Mutating a minibinder against 7,8-dihydroneopterin aldolase

The binder covers a patch of bacterial 7,8-dihydroneopterin aldolase formed by a short helix rich in glutamate, neighboring strands that present a phenylalanine and an arginine, and a proline-containing loop. The binder itself has 70 residues and two helices. All structures and binding outcomes here are computed rather than measured.

Target sequence: MAQDSVRLNDIVLFAHLGVSPAEREVGQRIHLDLEVSASLEKASQTDALGDTVNYEAIYRTVESVVEVSRHKLLETLAGDLIRQILKDYPVDAVRVRIRKPNVPFAGSLASAEVELARTR

Starting binder: GLTEAEFEQIDAVYDQYMRNTFARLARARERNRREGSRRSARRVASIEEEIGMLQRAYARILAERRRARQ

A model of the two together, with the target as the first chain:
């Protein structure tokens, strides 16, 4: 049976990430997409909030992890997010995409993006 | 505190981020002129807000720089 999912799309946060200390001091806006896999069949039948994935709580978890992060790499932030979500929520898998609109070199691109996924 | 060399590196990063973001804004404005949709207008507004966020972040760093020099 294919697993159901909940997606939080285009979460916008300000993050202090980057290879150089100067990048981390300046900071920048990042965009995140999050997909968690879990059965939604019960919630679809009961219409009860307790039977679905608590996506507001997950959003607050994402905010908290990003707020304290001072990582060099987007991959490290994505890994931390996946580990924290798998730890705190009864979901079967997590997929994270993170877009960073600013690069420390002259270039013509909309963003740099990483995607990590992990199954429990 | 941060050294003069570190502030110079921060200035350089900020300048590069602003140049890149203004380039993205110019492209979004050109697209909006062609399309004129709610979506293309929202994209322009989003990039304008990003510029404001960068400016406010940099202003805080400049204030810390000024205090450190006093």

The binder's helix 1 lies across the target's helical residues A22 to V26 and its loop P101 to F105, while helix 2 faces target F14 and R29. Every mutation is in the binder. Each mutant is built from and compared with the template, the best design so far.

1. How do Y14W and E50D change the starting design? Prediction: The calculation has no real preference, so the template stays. W14 rests against target V26, which the tyrosine only grazed. D50 keeps the salt bridge to target R29 but loses glutamate's packing and its hydrogen bond to target N102. A shorter acid appears tolerable here, although gains and losses may be cancelling.

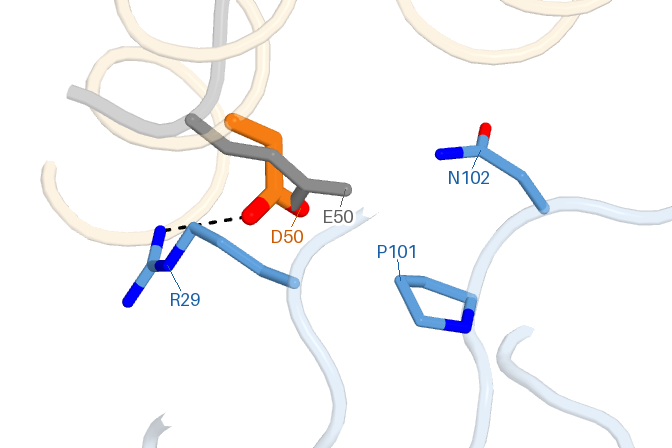
E50D beside target R29, P101 and N102, with the old side chain gray, the new one orange and target residues blue, as in all close-ups. Only one of the repeated predictions is pictured each time, with dashes for its possible hydrogen bonds; the text counts only contacts that most of the models share.

2. What happens with Q16M and Y17D? Prediction: This mutant is a far poorer predicted binder, with no reliable placement on the target. In the template, Q16 touches target F105, and Y17 hydrogen-bonds to target E23 and Q28 while covering V26 and N102. Aspartate removes the ring and would put a negative charge near E23, a plausible cause, though Q16M may contribute.

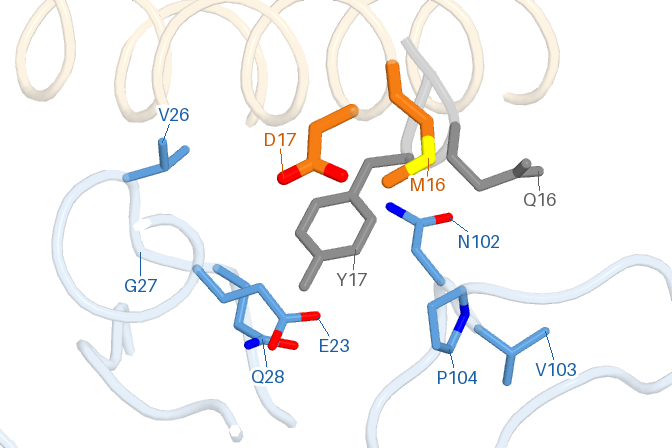
Y17D and Q16M near target E23, V26, Q28 and N102.

3. How does the pair Q9H and S46Y fare? Prediction: The calculation disfavors it. H9, on helix 1, makes closer contact with target A22. On helix 2, S46 holds target R29 through both its backbone and its hydroxyl, whereas Y46 keeps only the backbone hydrogen bond. Tyrosine also has a hydroxyl, but probably carries it too far out to replace serine's.

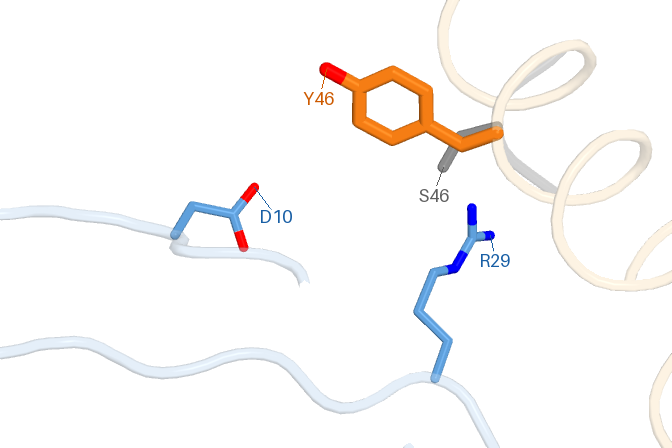
S46Y with target D10 and R29.

4. What is the effect of V13A with Y17M? Prediction: The result is a poorer predicted binder. V13 packs against target A22, E23 and V26, but alanine reaches only A22. M17 still touches target V26, Q28 and N102, yet loses tyrosine's hydrogen bonds. Both mutations loosen helix 1's contact with the target helix, and either could account for the decline.

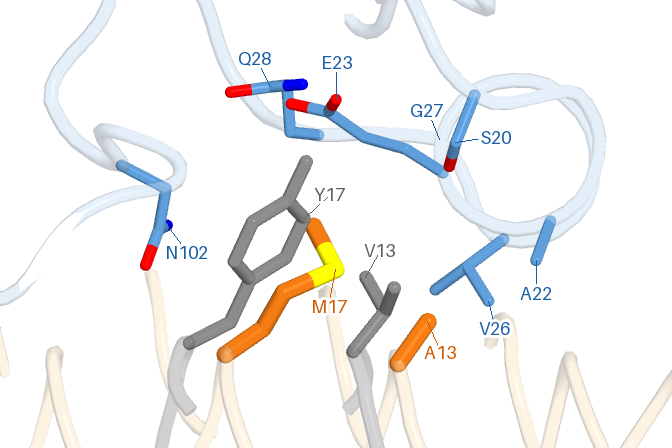
Y17M and V13A facing target A22, E23, V26 and Q28.

5. What follows from R24L and R43V? Prediction: These mutations are disfavored by the calculation. Binder R24 lies against target P101 and A110; leucine touches L109 and A110 instead. V43 gives up arginine's faint contact with target A110. Helix 1 gains hydrogen bonds near target G107 and S108, but the bonds from Y17 to target E23 and from S46's side chain to target R29 disappear. The binder seems to shift at the expense of more useful contacts.

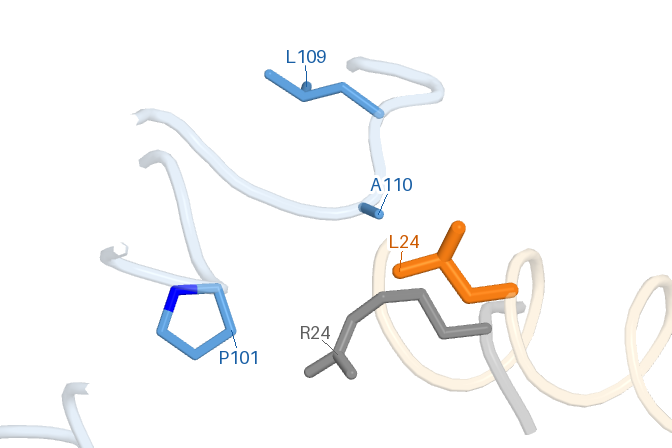
R24L near target P101, L109 and A110.

6. How do I10V and Y17I compare with the template? Prediction: Together they give a poorer predicted binder. Trimming I10 to valine keeps target A22 but releases E25 and V26. I17 retains only target N102, and nearby hydrogen bonds to the target loop rearrange. With V26 losing contact at both positions, hydrophobic character alone looks insufficient; reach and shape probably matter too.

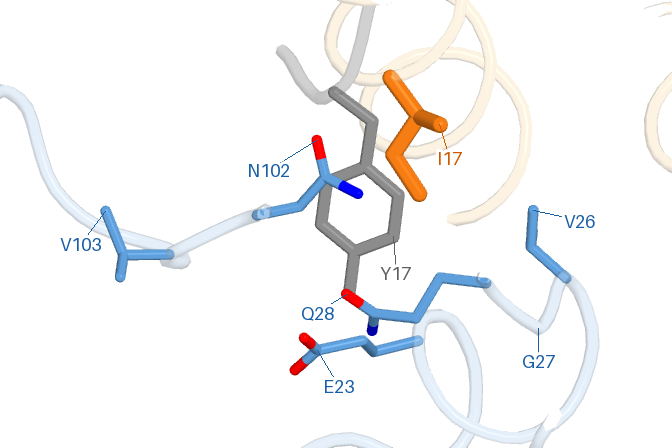
Y17I with target E23, V26, Q28 and N102.

7. What do R27N and S46Q do? Prediction: The calculation disfavors this mutant. Binder position 27 only skims target S108 before and after. Q46, like the earlier tyrosine, keeps the backbone bond to target R29 but loses the side-chain bond, and binder E50's salt bridge to R29 also goes. A longer side chain at 46 may disturb the arrangement around that arginine.

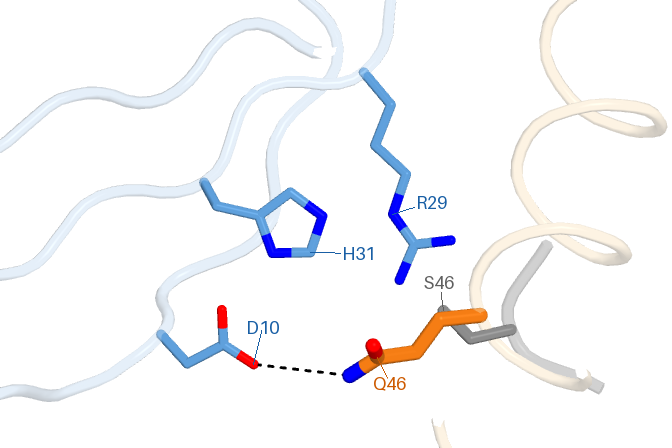
S46Q among target D10, R29 and H31.

8. What comes of Y14A, E49A and M53L? Prediction: The mutant is a poorer predicted binder. Binder A14 contacts target V26 despite its size, and position 49 remains marginal to target R29. M53 spans target F14 and R29, but L53 touches only R29. Binder A57 also leaves target F14, and Y17 loses its bond to target E23. Uncovering the phenylalanine may be part of the cost.

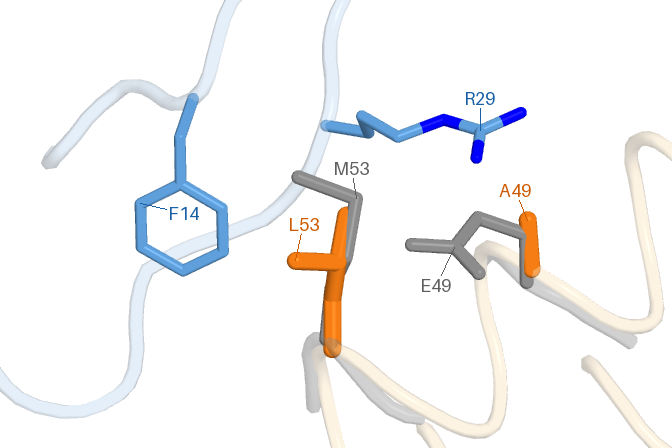
M53L and E49A beside target F14 and R29.

9. What is expected of Y17Q with S46E? Prediction: The calculation strongly disfavors the pair and finds no dependable complex. Glutamine can hydrogen-bond but lacks the ring that Y17 lays over target V26 and N102. Glutamate might seem a natural partner for target R29, yet it replaces a serine already bonded there and adds charge near binder E49 and E50. Their separate effects cannot be resolved.

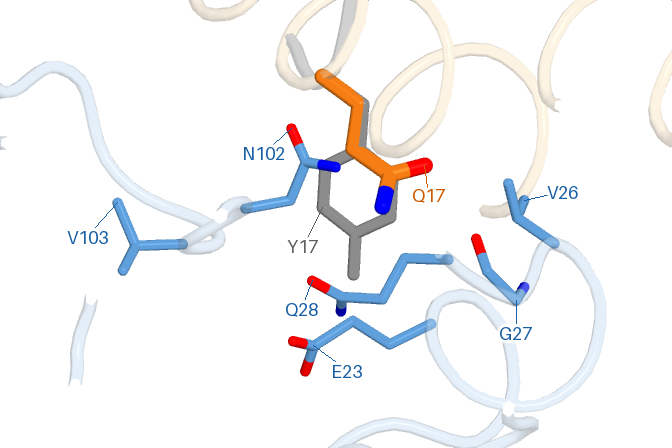
Y17Q overlaid on the template's pose, near target E23, V26, Q28 and N102.

10. What about S46N and E50K? Prediction: This is a much poorer predicted binder, whose position on the target is uncertain. Both original side chains engage target R29, and E50 also contacts target P101 and N102. Lysine would turn an attraction to R29 into a repulsion, while asparagine may not reproduce serine's short hydrogen bond.

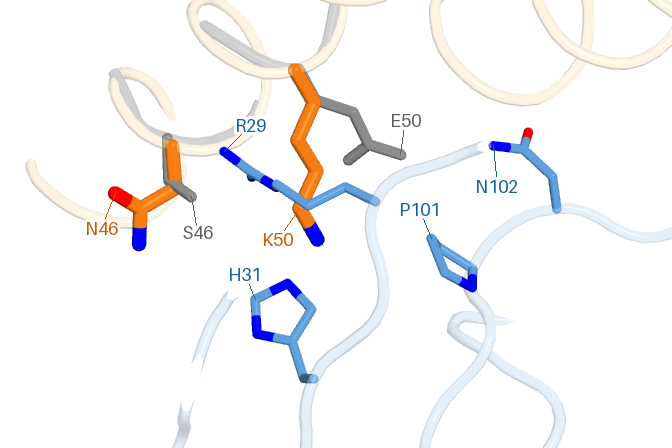
E50K and S46N overlaid on the template's pose, beside target R29, P101 and N102.

11. How do Y17W, M53Q and E64R perform? Prediction: The calculation favors them, and this mutant becomes the template. W17 gives up tyrosine's hydrogen bonds for one to the backbone of target G27, and its larger ring packs from E23 and V26 across to N102, V103 and P104. Q53 keeps contact with target F14 and adds a hydrogen bond to R29. R64 forms a salt bridge with target E25, where glutamate had no lasting contact. Binder Q16 and N20 make new bonds to the target loop, and E49 takes over E50's salt bridge to R29. Each mutation plausibly helps, but none is tested alone.

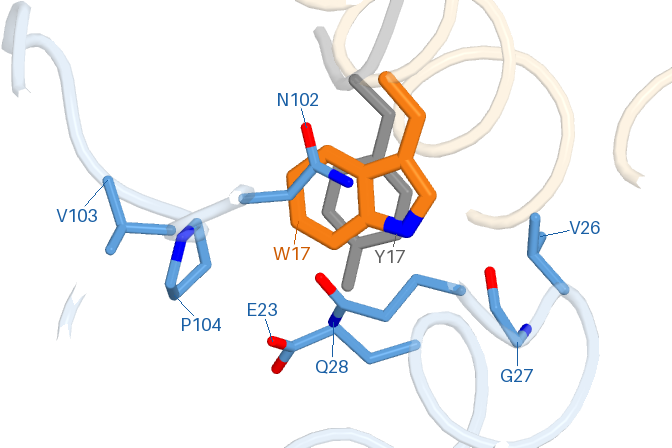
Y17W among target E23, V26, G27 and N102 to P104.

12. On this template, what do E49Q and E50Q do? Prediction: They make a far poorer predicted binder. Q49 loses the salt bridge to target R29, and Q50 leaves R29 and just brushes target P101. Binder Q16, W17 and N20 also lose their hydrogen bonds to the target backbone. Since glutamine is about glutamate's size, removing both negative charges is the likely cause.

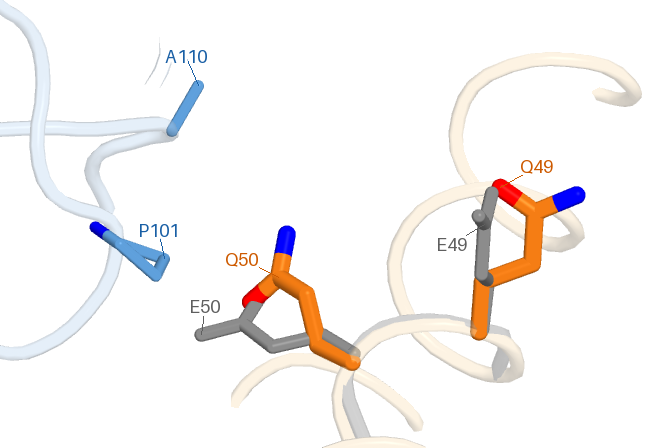
E50Q and E49Q near target P101 and A110, with the template overlaid on the mutant's pose.

13. What results from Q53K, L54K and A57I? Prediction: The mutant is heavily disfavored by the calculation, which cannot settle on a binding arrangement. All three original helix 2 residues contact target F14, and Q53 also bonds to target R29. The lysines would bring positive charge near that arginine and onto an aromatic patch, while isoleucine may crowd the space alanine fits.

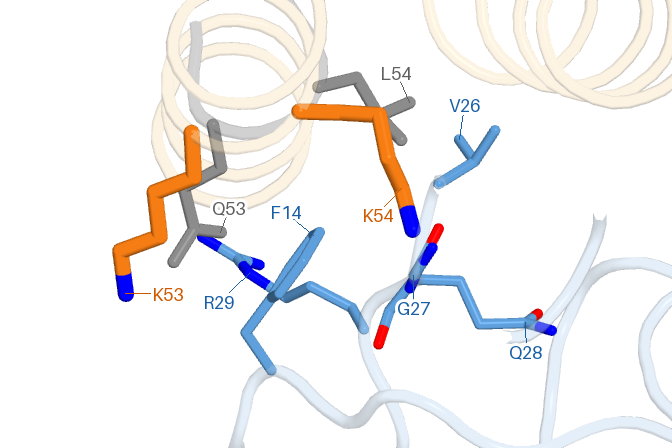
L54K and Q53K overlaid on the template's pose, near target F14 and R29.

14. How do Q16G and E49N turn out? Prediction: They give a better predicted binder and are carried forward. G16 loses the hydrogen bond to the backbone of target V103, and N49 trades the salt bridge to target R29 for a hydrogen bond. These contacts do not explain the gain. They do suggest that position 49 can be neutral while E50 remains.

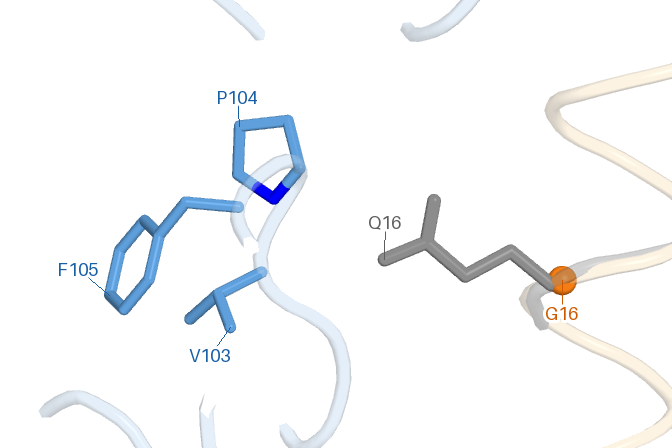
Q16G beside target V103, P104 and F105.

15. What is the outcome of L2V, I10A and E50A? Prediction: The calculation disfavors this set by a wide margin and yields no trustworthy pose. Binder L2 hardly touches target E25, but I10 packs against target A22 and E25, and E50 against target R29. The alanines would shorten contacts on both helices and, with N49 already present, leave no acid at 49 or 50.

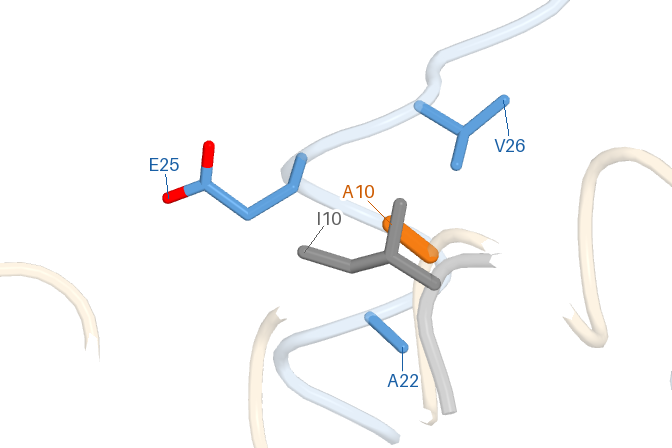
I10A overlaid on the template's pose, facing target A22, E25 and V26.

16. What happens with G16Q and L62Q? Prediction: This mutant is favored by the calculation and becomes the template. Glutamine at 16 restores the hydrogen bond to the backbone of target V103, and generally supports a helix better than glycine does. Position 62 has no persistent target contact with either residue. The restored bond is the visible explanation, though L62Q could act indirectly.

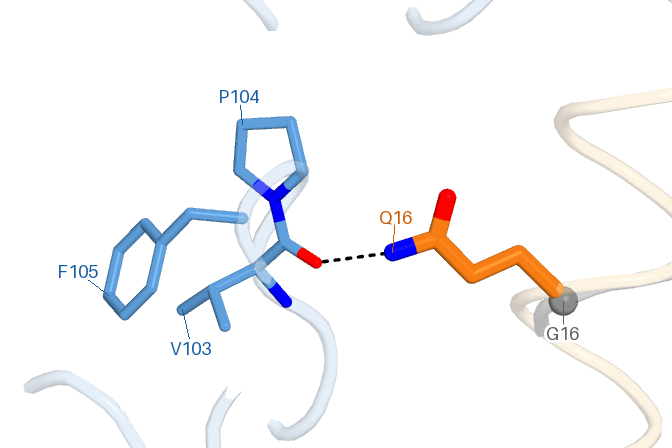
G16Q with target V103, P104 and F105.

17. How do Q16E, R24K and Q53L fare? Prediction: The combination is a poorer predicted binder and is not kept. Glutamate lacks glutamine's side-chain hydrogen-bond donor, and E16 loses the bond to target V103. K24 exchanges packing on target P101 for a bond to its backbone. L53 touches target F14 and R29 but cannot hydrogen-bond through its side chain. Binder W17 also loses its bond to target G27, so the lost polar contacts may outweigh the gains.

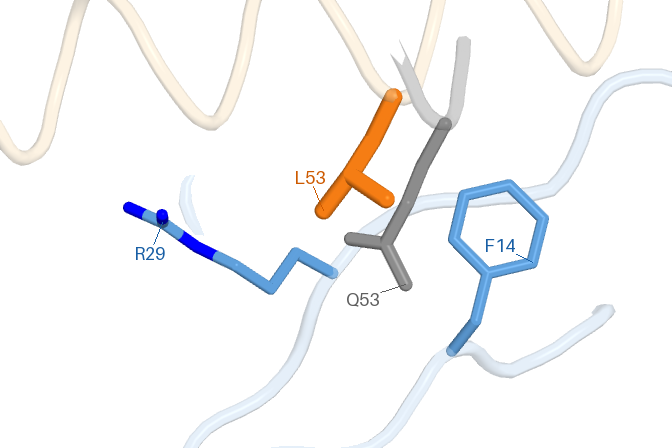
Q53L against target F14 and R29.

The best design overall is mutant 16, which differs from the start by Y17W, E49N, M53Q, L62Q and E64R. It is a far better predicted binder than the starting design, and its interface is modelled with confidence.

Final binder: GLTEAEFEQIDAVYDQWMRNTFARLARARERNRREGSRRSARRVASIENEIGQLQRAYARIQARRRRARQ

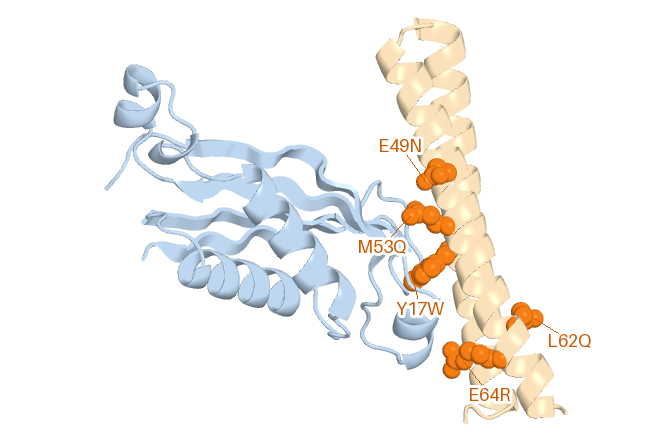
The final complex, with the target pale blue, the binder pale orange and side chains that differ from the start as orange spheres.

Because the mutations come in groups, the preferences of single positions are inferences. On helix 1, the predictions favor a large aromatic at 17, with tryptophan in the best design spanning the target's helix and loop. They favor keeping I10 and V13 against the target helix at A22 to V26, and Q16, N20 and R24 along the target loop, where the amides hydrogen-bond to exposed backbone.

On helix 2, they favor surrounding target R29 with a small hydroxyl at 46, an acid at 50, and the amides N49 and Q53. Binder Q53, L54 and A57 cover target F14, I61 packs against target E25 and V26, and a positive residue at 64 pairs with E25.

The predictions argue against non-aromatic residues at 17, smaller ones at 10 or 13, anything larger than serine at 46, leucine at 53, loss of the acid at 50, and lysines near target F14 and R29.